# Fitting a nanobody to a CobQ/CobB/MinD/ParA protein

How can a binder cover a surface where charged side chains, hydrophobic groups and exposed backbone lie side by side? Burying hydrocarbon is generally favorable, but polar groups stripped of water need new partners. A nanobody faces this problem on our target, a CobQ/CobB/MinD/ParA nucleotide binding domain-containing protein from Actinomycetes. All structures and binding effects here are computed, not measured.

Target: MLTSIAFANLKPGTGKTTTAVLTAYALYLRGWPVTLADCDPAGSALAWSDEVGGFPFDVVGLPTKDAGRRLPKIARDTIAVADTPQAEDHGAIVRSVLREVDETTITVAPSTIEIERTSGIADLLEEVAEVRRAPGRVAVLLNRVVGSARSGRDAREALVGLGYEVLGPEIPRREVYALAYGAVPRIAPGDPFDLLAEAYLKRAGLPMTGPAEVSA

Starting nanobody: QVQLVESGGGLVQAGGSLRLSCAASERLSYGYRMGWFRQAPGKEREFVAAIRELGGKTDYADSVKGRFTISRDNNKNTISLQMNSLKPEDTAVYYCAAGRSRRDPYVPENYEHWGQGTQVTVSS

A model of the two together, with the target as the first chain:
């Protein structure tokens, strides 16, 4: 794997699957080879790919407790993007993926209740850290940010105060993202997901443009 | 190798305050905690306080609860110990330590990295 990114949370409702798919697309559109691993038994990312006649990169179902062990072989020579199930319901799958990936991103909406819910995923991440050879990277992605700068800034400050690194890019609440499932993703240069892909490439020490340059 | 460097020790009168700081040479992983131990002459090293790198959960020895506050500053590589209402019994060398967050925080052997220590002396 060139690098690997998993999207995780404890409970549903944070837009994790949409974020994983659109991030994979943004990386692909920058010319990187991508593998999207659907580790959720619900299979939403795989079903989305089928609905549109296949994404232009590999999409593989891995809803198993050995997903992390299998991921390096399946995603060889690509950027792996993993969509994990809710840790509350499928902890064995989530632990398996998070033991393997270089980057874990926690998707969080900017609310007090969502910030409080991060304690459960923090406990799981500490458990995983006991068995990893290398610590890996962990960051929060603020998702569904509403136009009030105060709520987003307050959430960022609270998460930093809890010890989280918070990614610079934020994903705004937009109808295009809410309606994205089942359609071909469209990501222009400068889109929030294009900026997010850039952040991941910088964090991994990879070029902003991949070897198989793809026009946006 | 992570290196820990304490600062802020000194002499203070009983009832006074001191603030200790500990800087780590590099960012610790999310599976770690940083904390403080102390050792008075002729006694064993004892736990004072600790804070996890992720989630901000703290632990305190009963003898310092309500008087001492551990915190992490914004640079993430530094912790502080605010010591208020100091007593002569708080006189000790204070050591910064870092270890795995899922190990018992009270046990010195669970900490992998140690500072050189800073002297705190509380006079009556």
């Amino acid at each position: 794997m060139l690098t690997s990114i998993a999207f995780a949370n404890l409970k549903p409702g944070t837009g994790k699957t949409t974020t994983a798919v659109l991030t994979a697309y943004a990386l692909y559109l920058r010319g990187w080879p991508v593998t999207l691993a659907d580790c959720d038994p619900a299979g939403s990312a795989l079903a989305w790919s089928d609905e549109v006649g296949g994404f232009p990169f590999d999409v593989v179902g891995l809803p198993t407790k050995d997903a992390g062990r299998r991921l390096p072989k399946i995603a060889r020579d690509t950027i792996a993007v993993a969509d994990t199930p809710q840790a509350e319901d499928h902890g064995a799958i989530v632990r398996s993926v998070l033991r393997e990936v270089d980057e874990t991103t926690i998707t969080v909406a900017p609310s007090t209740i969502e910030i409080e819910r991060t304690s459960g995923i923090a406990d799981l991440l500490e458990e995983v850290a006991e068995v990893r050879r290398a610590p890996g990277r962990v960051a929060v992605l603020l998702n569904r940010v509403v136009g009030s700068a105060r709520s987003g800034r307050d959430a960022r400050e609270a998460l930093v105060g809890l010890g989280y690194e918070v990614l610079g890019p934020e994903i705004p609440r937009r109808e295009v993202y809410a309606l994205a499932y089942g359609a071909v993703p469209r990501i222009a240069p400068g889109d929030p997901f294009d900026l997010l892909a850039e952040a991941y490439l910088k964090r991994a020490g990879l070029p902003m443009t991949g070897p198989a340059e793809v026009s946006a | 190798q992570v290196q820990l460097v304490e600062s802020g020790g000194g002499l203070v009168q009983a009832g006074g305050s001191l603030r200790l700081s500990c800087a780590a040479s590099e960012r610790l992983s999310y599976g770690y905690r940083m904390g403080w131990f102390r050792q008075a002459p002729g006694k064993e090293r004892e736990f004072v306080a600790a804070i996890r790198e992720l989630g901000g959960k703290t632990d305190y020895a009963d003898s310092v609860k309500g008087r001492f506050t551990i915190s992490r500053d914004n640079n993430k590589n530094t912790i502080s110990l605010q010591m208020n209402s100091l007593k002569p019994e708080d006189t000790a060398v204070y050591y910064c330590a870092a270890g795995r967050s899922r190990r018992d925080p009270y046990v010195p052997e669970n900490y992998e990295h140690w500072g050189q220590g800073t002297q705190v002396t509380v006079s009556s």

Numbering is sequential along each chain and follows no antibody scheme. Mutations are always in the nanobody, whose binding loops are CDR1, CDR2 and CDR3. Each variant is built from and compared with the best design so far, called the reference. Initially this is the starting nanobody, which has no reliably predicted binding position.

## CDR1 and CDR3

What happens when Ser29 in CDR1 becomes Asn?

Result: Predicted affinity is essentially unchanged, and serine stays. Asn29 rests against target Pro135, but this contact brings no evident advantage.

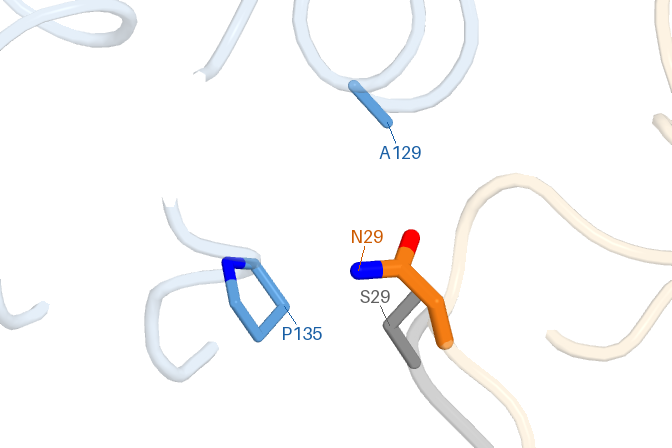
Ser29 to Asn beside target Ala129 and Pro135, with the old side chain gray, the new one orange and target residues blue. Only one of the repeated predictions is pictured each time, with dashes for its possible hydrogen bonds; the text goes by what most predictions agree on, which may be fewer bonds.

What does Ser101 to Ala do in CDR3?

Result: Predicted affinity increases, and this variant becomes the reference. The complex now has a defined arrangement, with Ala101 against target Glu126. A methyl group may be easier to bury there than serine's hydroxyl.

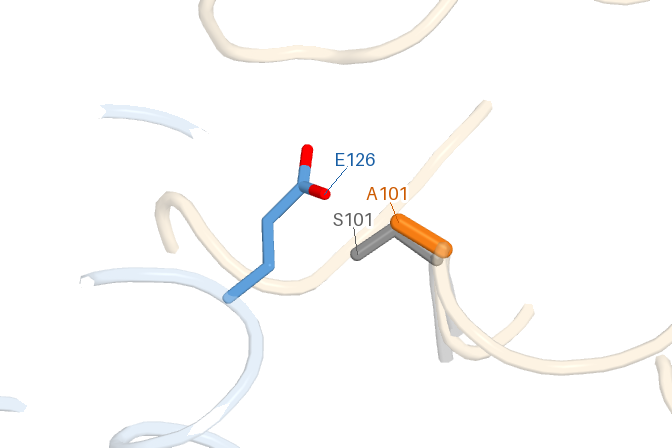
Ser101 to Ala beside target Glu126.

## The loops around the target's acidic helix

How does Gly55 to Leu in CDR2 fare alongside Arg102 to Phe in CDR3?

Result: The pair comes out far behind in the prediction, with no dependable placement. In the reference, Gly55 forms a backbone-to-backbone hydrogen bond with target Leu162, and Arg102 forms a salt bridge with target Glu127. Either added bulk or lost charge could be responsible.

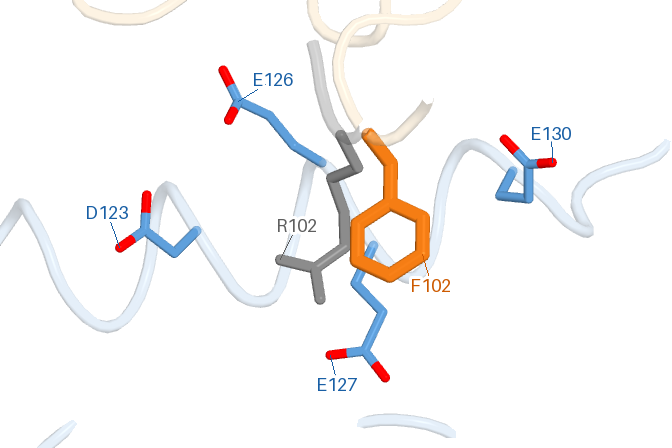
Arg102 to Phe near target Asp123, Glu126, Glu127 and Glu130.

What about Leu54 to Pro in CDR2?

Result: Predicted affinity decreases sharply. Leucine lies against target Ala122, Leu125 and Tyr164, whereas the variant's position is uncertain. Proline probably covers less of this hydrophobic patch and may distort the loop.

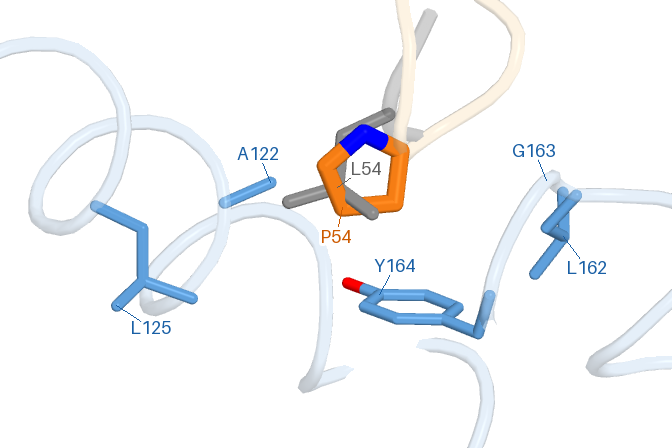
Leu54 to Pro near target Ala122, Leu125 and Tyr164.

What follows from Tyr30 to Phe in CDR1?

Result: The mutation is expected to hurt. Tyrosine contacts target Leu125, Ala129 and Val138, and without its hydroxyl the complex is poorly defined. Those hydrophobic contacts alone do not explain the preference.

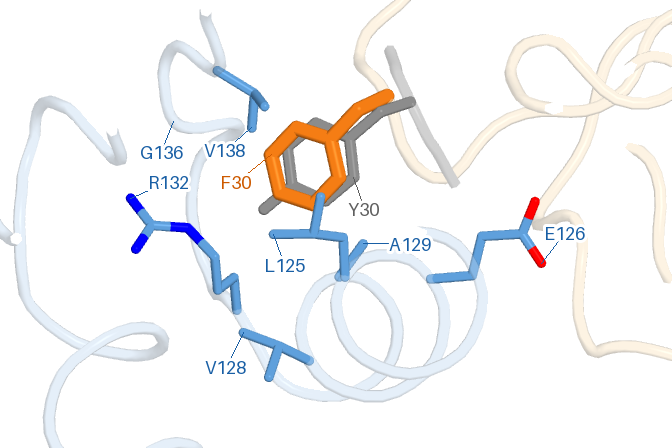
Tyr30 to Phe near target Leu125, Ala129 and Val138.

How does Leu54 to Tyr compare?

Result: It comes out ahead in the prediction and is carried forward. Tyr54 retains leucine's partners and also reaches target Gly163, suggesting that the ring covers the patch more fully.

Elsewhere, binder Arg27 trades a hydrogen bond to target Gly163 for a salt bridge with target Glu165, and binder Ser29 engages target Pro135 and Gly136. Binder Tyr30 loses contact with target Ala129, and binder Arg52 its salt bridge with target Asp123, so the gain may reflect a wider adjustment.

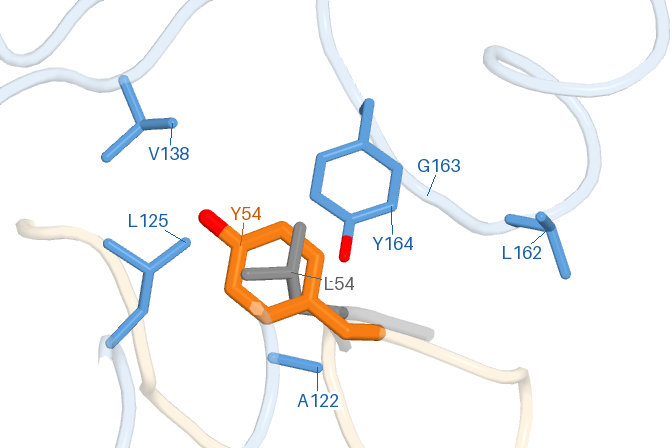
Leu54 to Tyr near target Ala122, Leu125, Gly163 and Tyr164.

What does Arg102 to Phe do alone?

Result: Predicted affinity decreases steeply, and no clear binding mode remains. In this reference, arginine lies along target Glu126, Glu127 and Glu130 and hydrogen-bonds to the backbone of target Asp123. An uncharged ring that cannot donate this bond seems ill suited to that acidic surface.

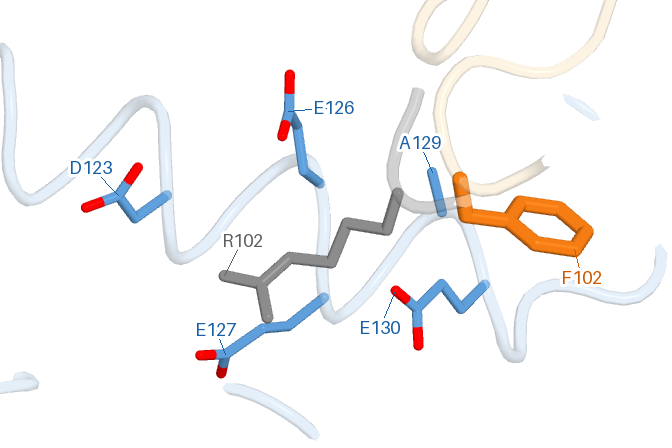
Arg102 to Phe beside target Asp123, Glu126, Glu127 and Glu130.

## CDR1 and CDR2 across helix, loop and strand

What if Tyr30 to Ser is combined with Gly55 to Val?

Result: Together they are expected to hurt greatly, and the nanobody cannot be placed reliably. Tyr30 in the reference spans target Leu125, Arg132 and Gly136 through Val138, and hydrogen-bonds to the backbone of target Leu98. Serine lacks that reach, while valine may disturb the backbone bond to target Leu162. Their effects cannot be separated.

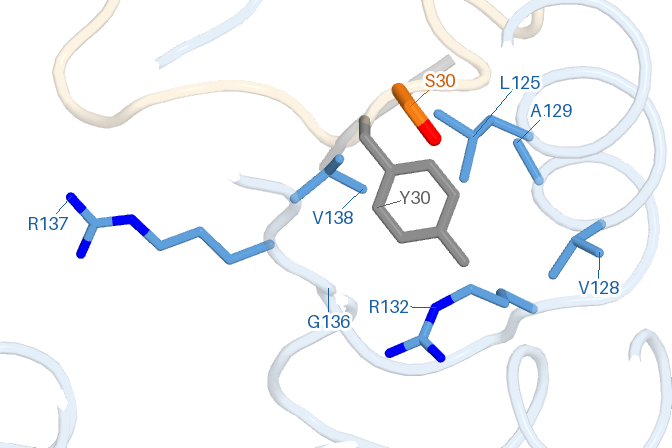
Tyr30 to Ser, overlaid on the reference pose, near target Leu125, Arg132 and Val138.

How does Leu28 to Met in CDR1 fare?

Result: It falls far behind in the prediction, leaving the complex unresolved. Leucine only grazes target Gly136, so direct contacts do not explain the loss.

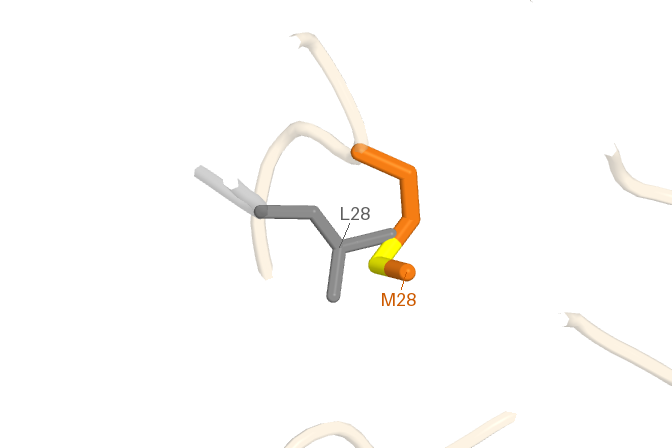
Leu28 to Met, with no target residue close enough to draw.

What is the effect of Ser29 to Gly?

Result: Predicted affinity decreases greatly. Serine touches target Pro135 and hydrogen-bonds to the backbone of target Gly136, while the variant has no settled position. Removing the side chain may sacrifice contact and loosen the loop.

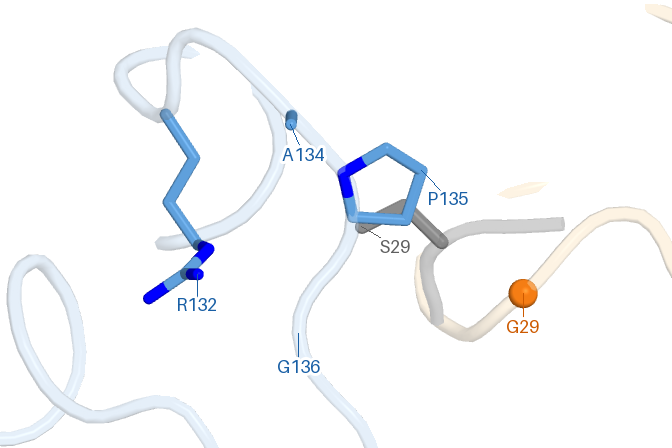
Ser29 to Gly near target Pro135 and Gly136.

Where does Tyr54 to Val leave the design?

Result: It comes out far behind in the prediction, without a convincing fit. Short, branched valine probably cannot span target Ala122, Leu125 and Tyr164 as leucine and tyrosine do.

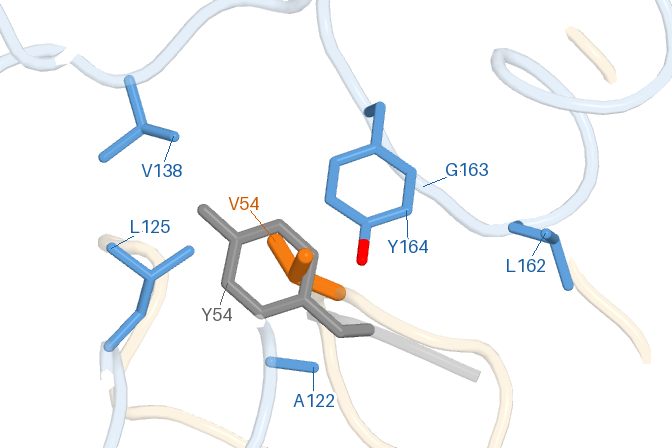
Tyr54 to Val near target Ala122, Leu125 and Tyr164.

What happens with Arg52 to Tyr in CDR2?

Result: This is expected to hurt badly, and the binding geometry becomes uncertain. Arginine forms a salt bridge with target Glu126 that neutral tyrosine cannot reproduce, a likely cause of the loss.

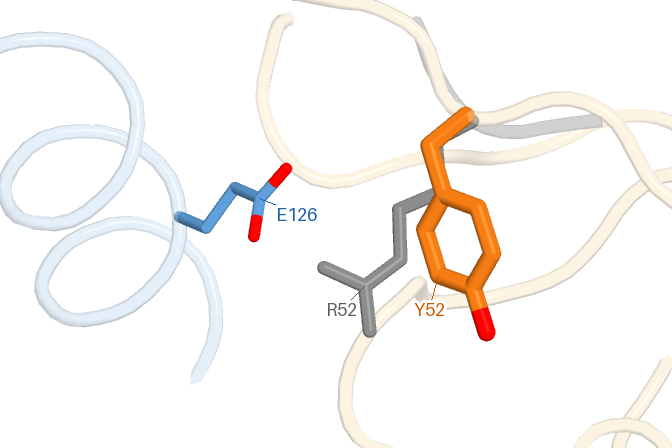
Arg52 to Tyr beside target Glu126.

## Polar contacts and their neighbors

What comes of pairing Ser29 to His with Arg100 to His in CDR3?

Result: Predicted affinity increases, and both mutations enter the reference. His29 lies against target Ala129, Arg132 and Pro135, hydrogen-bonding to the target backbone at Ala134 instead of Gly136. His100 still touches target Glu130 but gives up arginine's hydrogen bonds to the backbone of target Ala129, Glu130 and Arg132.

Binder Tyr30 also regains target Ala129, framework Asn74 meets target Val160, and binder Arg102 forms a salt bridge with target Glu130. Broader packing may outweigh the lost bonds, though neither histidine can be credited alone.

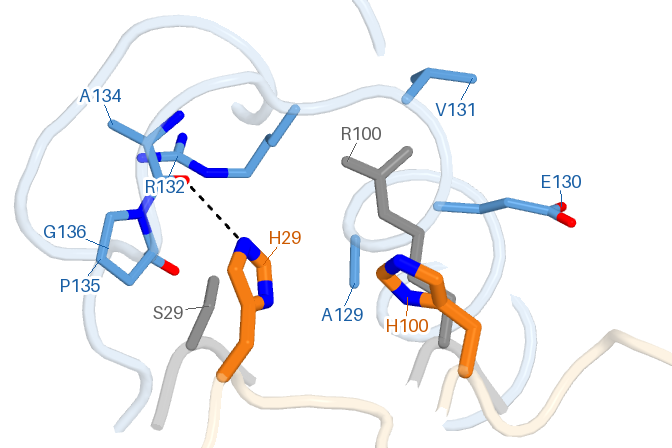
Ser29 to His and Arg100 to His near target Ala129, Glu130, Arg132, Ala134 and Pro135.

How about Lys57 to Arg in CDR2 together with His100 to Arg?

Result: The variant lands far behind in the prediction. Unlike lysine, which has no consistent partner, Arg57 forms salt bridges with target Asp123 and Glu126. However, Arg100 only skims target Ala129 and Glu130, and binder Arg102 loses its bridge to the latter. The disruption around target Glu130 may cost more than the new bridges provide.

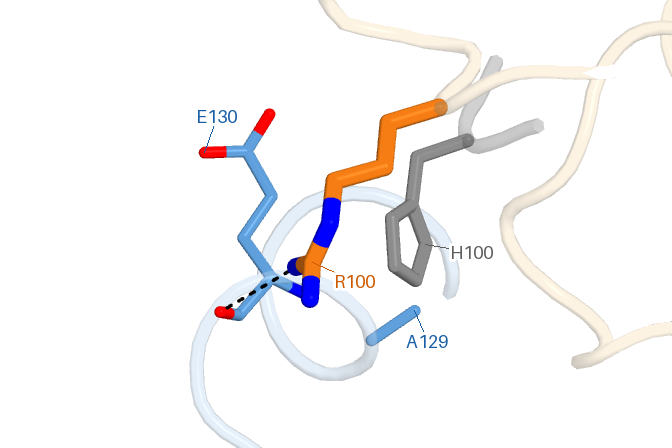
His100 to Arg near target Ala129 and Glu130.

What does Gly55 to Glu do?

Result: Predicted affinity decreases sharply, with no trustworthy arrangement of the complex. Glycine's backbone bond to target Leu162 may require a close approach or a conformation that side chains hinder. The paired leucine and valine mutations fit this reading.

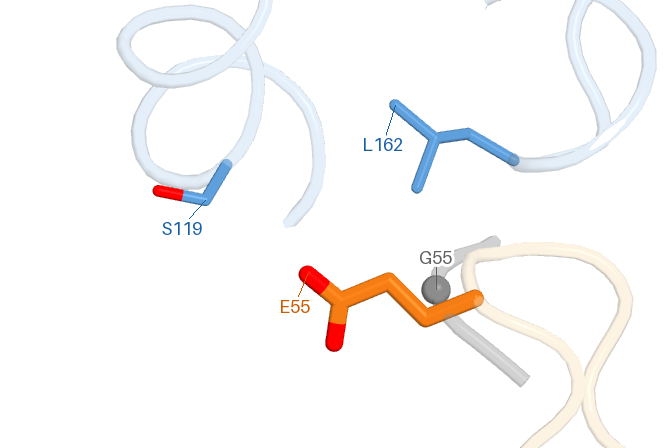
Gly55 to Glu near target Ser119 and Leu162.

What if CDR1 takes both Arg27 to Leu and His29 to Glu?

Result: The combination is expected to hurt severely, and its placement is unclear. Leucine removes a possible repulsion from target Arg137, but cannot pair with target Glu165. Glutamate may not reproduce histidine's packing around target Pro135. Either mutation could dominate.

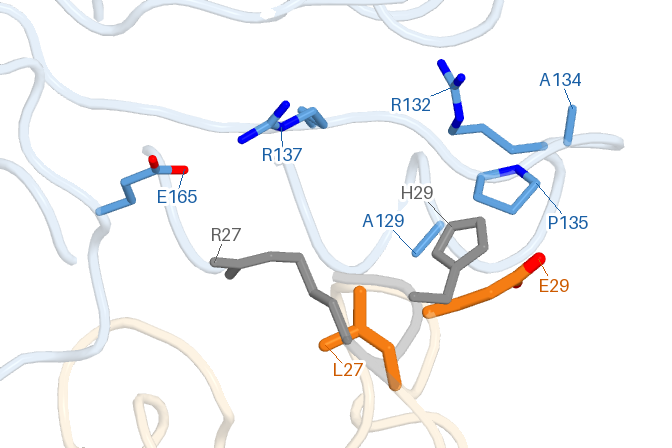
Arg27 to Leu and His29 to Glu near target Pro135, Arg137 and Glu165.

How does Arg52 to Lys compare?

Result: Lysine comes out ahead in the prediction and joins the reference. Both residues form a salt bridge with target Glu126, consistent with a need for positive charge. The contacts do not reveal why lysine is preferred.

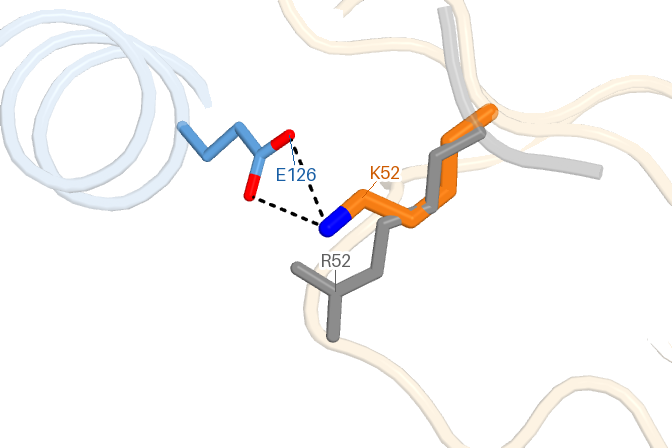
Arg52 to Lys beside target Glu126.

What does Tyr30 to Phe do in this reference?

Result: Predicted affinity decreases greatly. The ring keeps target Leu125 and Val138 but exchanges target Ala129, Arg132, Gly136 and Arg137 for Ala122, Glu126 and Tyr164. Binder Tyr54 meanwhile loses target Leu125. The hydroxyl may hold the ring in place and keep it from intruding on its neighbor's patch, which would fit both comparisons with phenylalanine.

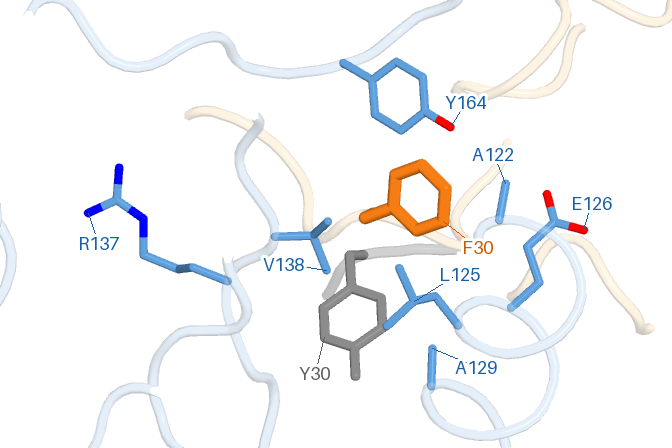
Tyr30 to Phe near target Ala122, Leu125, Val138 and Tyr164.

## The whole interface

The best design carries Ser29 to His, Arg52 to Lys, Leu54 to Tyr, Arg100 to His and Ser101 to Ala. It comes out far ahead of the start in the prediction, with a confidently modelled interface.

Final nanobody: QVQLVESGGGLVQAGGSLRLSCAASERLHYGYRMGWFRQAPGKEREFVAAIKEYGGKTDYADSVKGRFTISRDNNKNTISLQMNSLKPEDTAVYYCAAGHARRDPYVPENYEHWGQGTQVTVSS

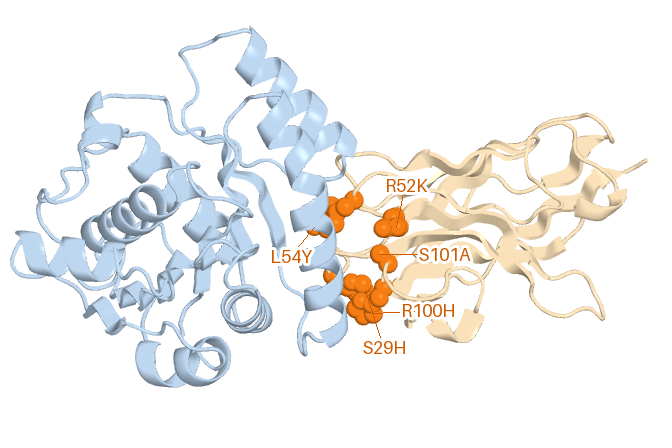
The final complex, with the target pale blue, the binder pale orange and side chains that differ from the start as orange spheres.

The predictions favor tyrosines at binder positions 30 and 54 over the hydrophobic surface around target Leu125, with Gly55 bonding to the target backbone. Along the acidic helix, they favor positive side chains at binder positions 52 and 102, with a small alanine at 101. Binder Arg103 also pairs with target Glu130, though its contribution is untested. Histidines at binder positions 29 and 100 are favored as a pair, resting on target Pro135 and Glu130 respectively.

The predictions argue against removing the binder's Tyr30 hydroxyl, placing proline or valine at 54, adding bulk at 55, or replacing the charges at 52 and 102 with aromatic rings. In CDR1, they also favor keeping Leu28 over methionine and avoiding glycine at 29.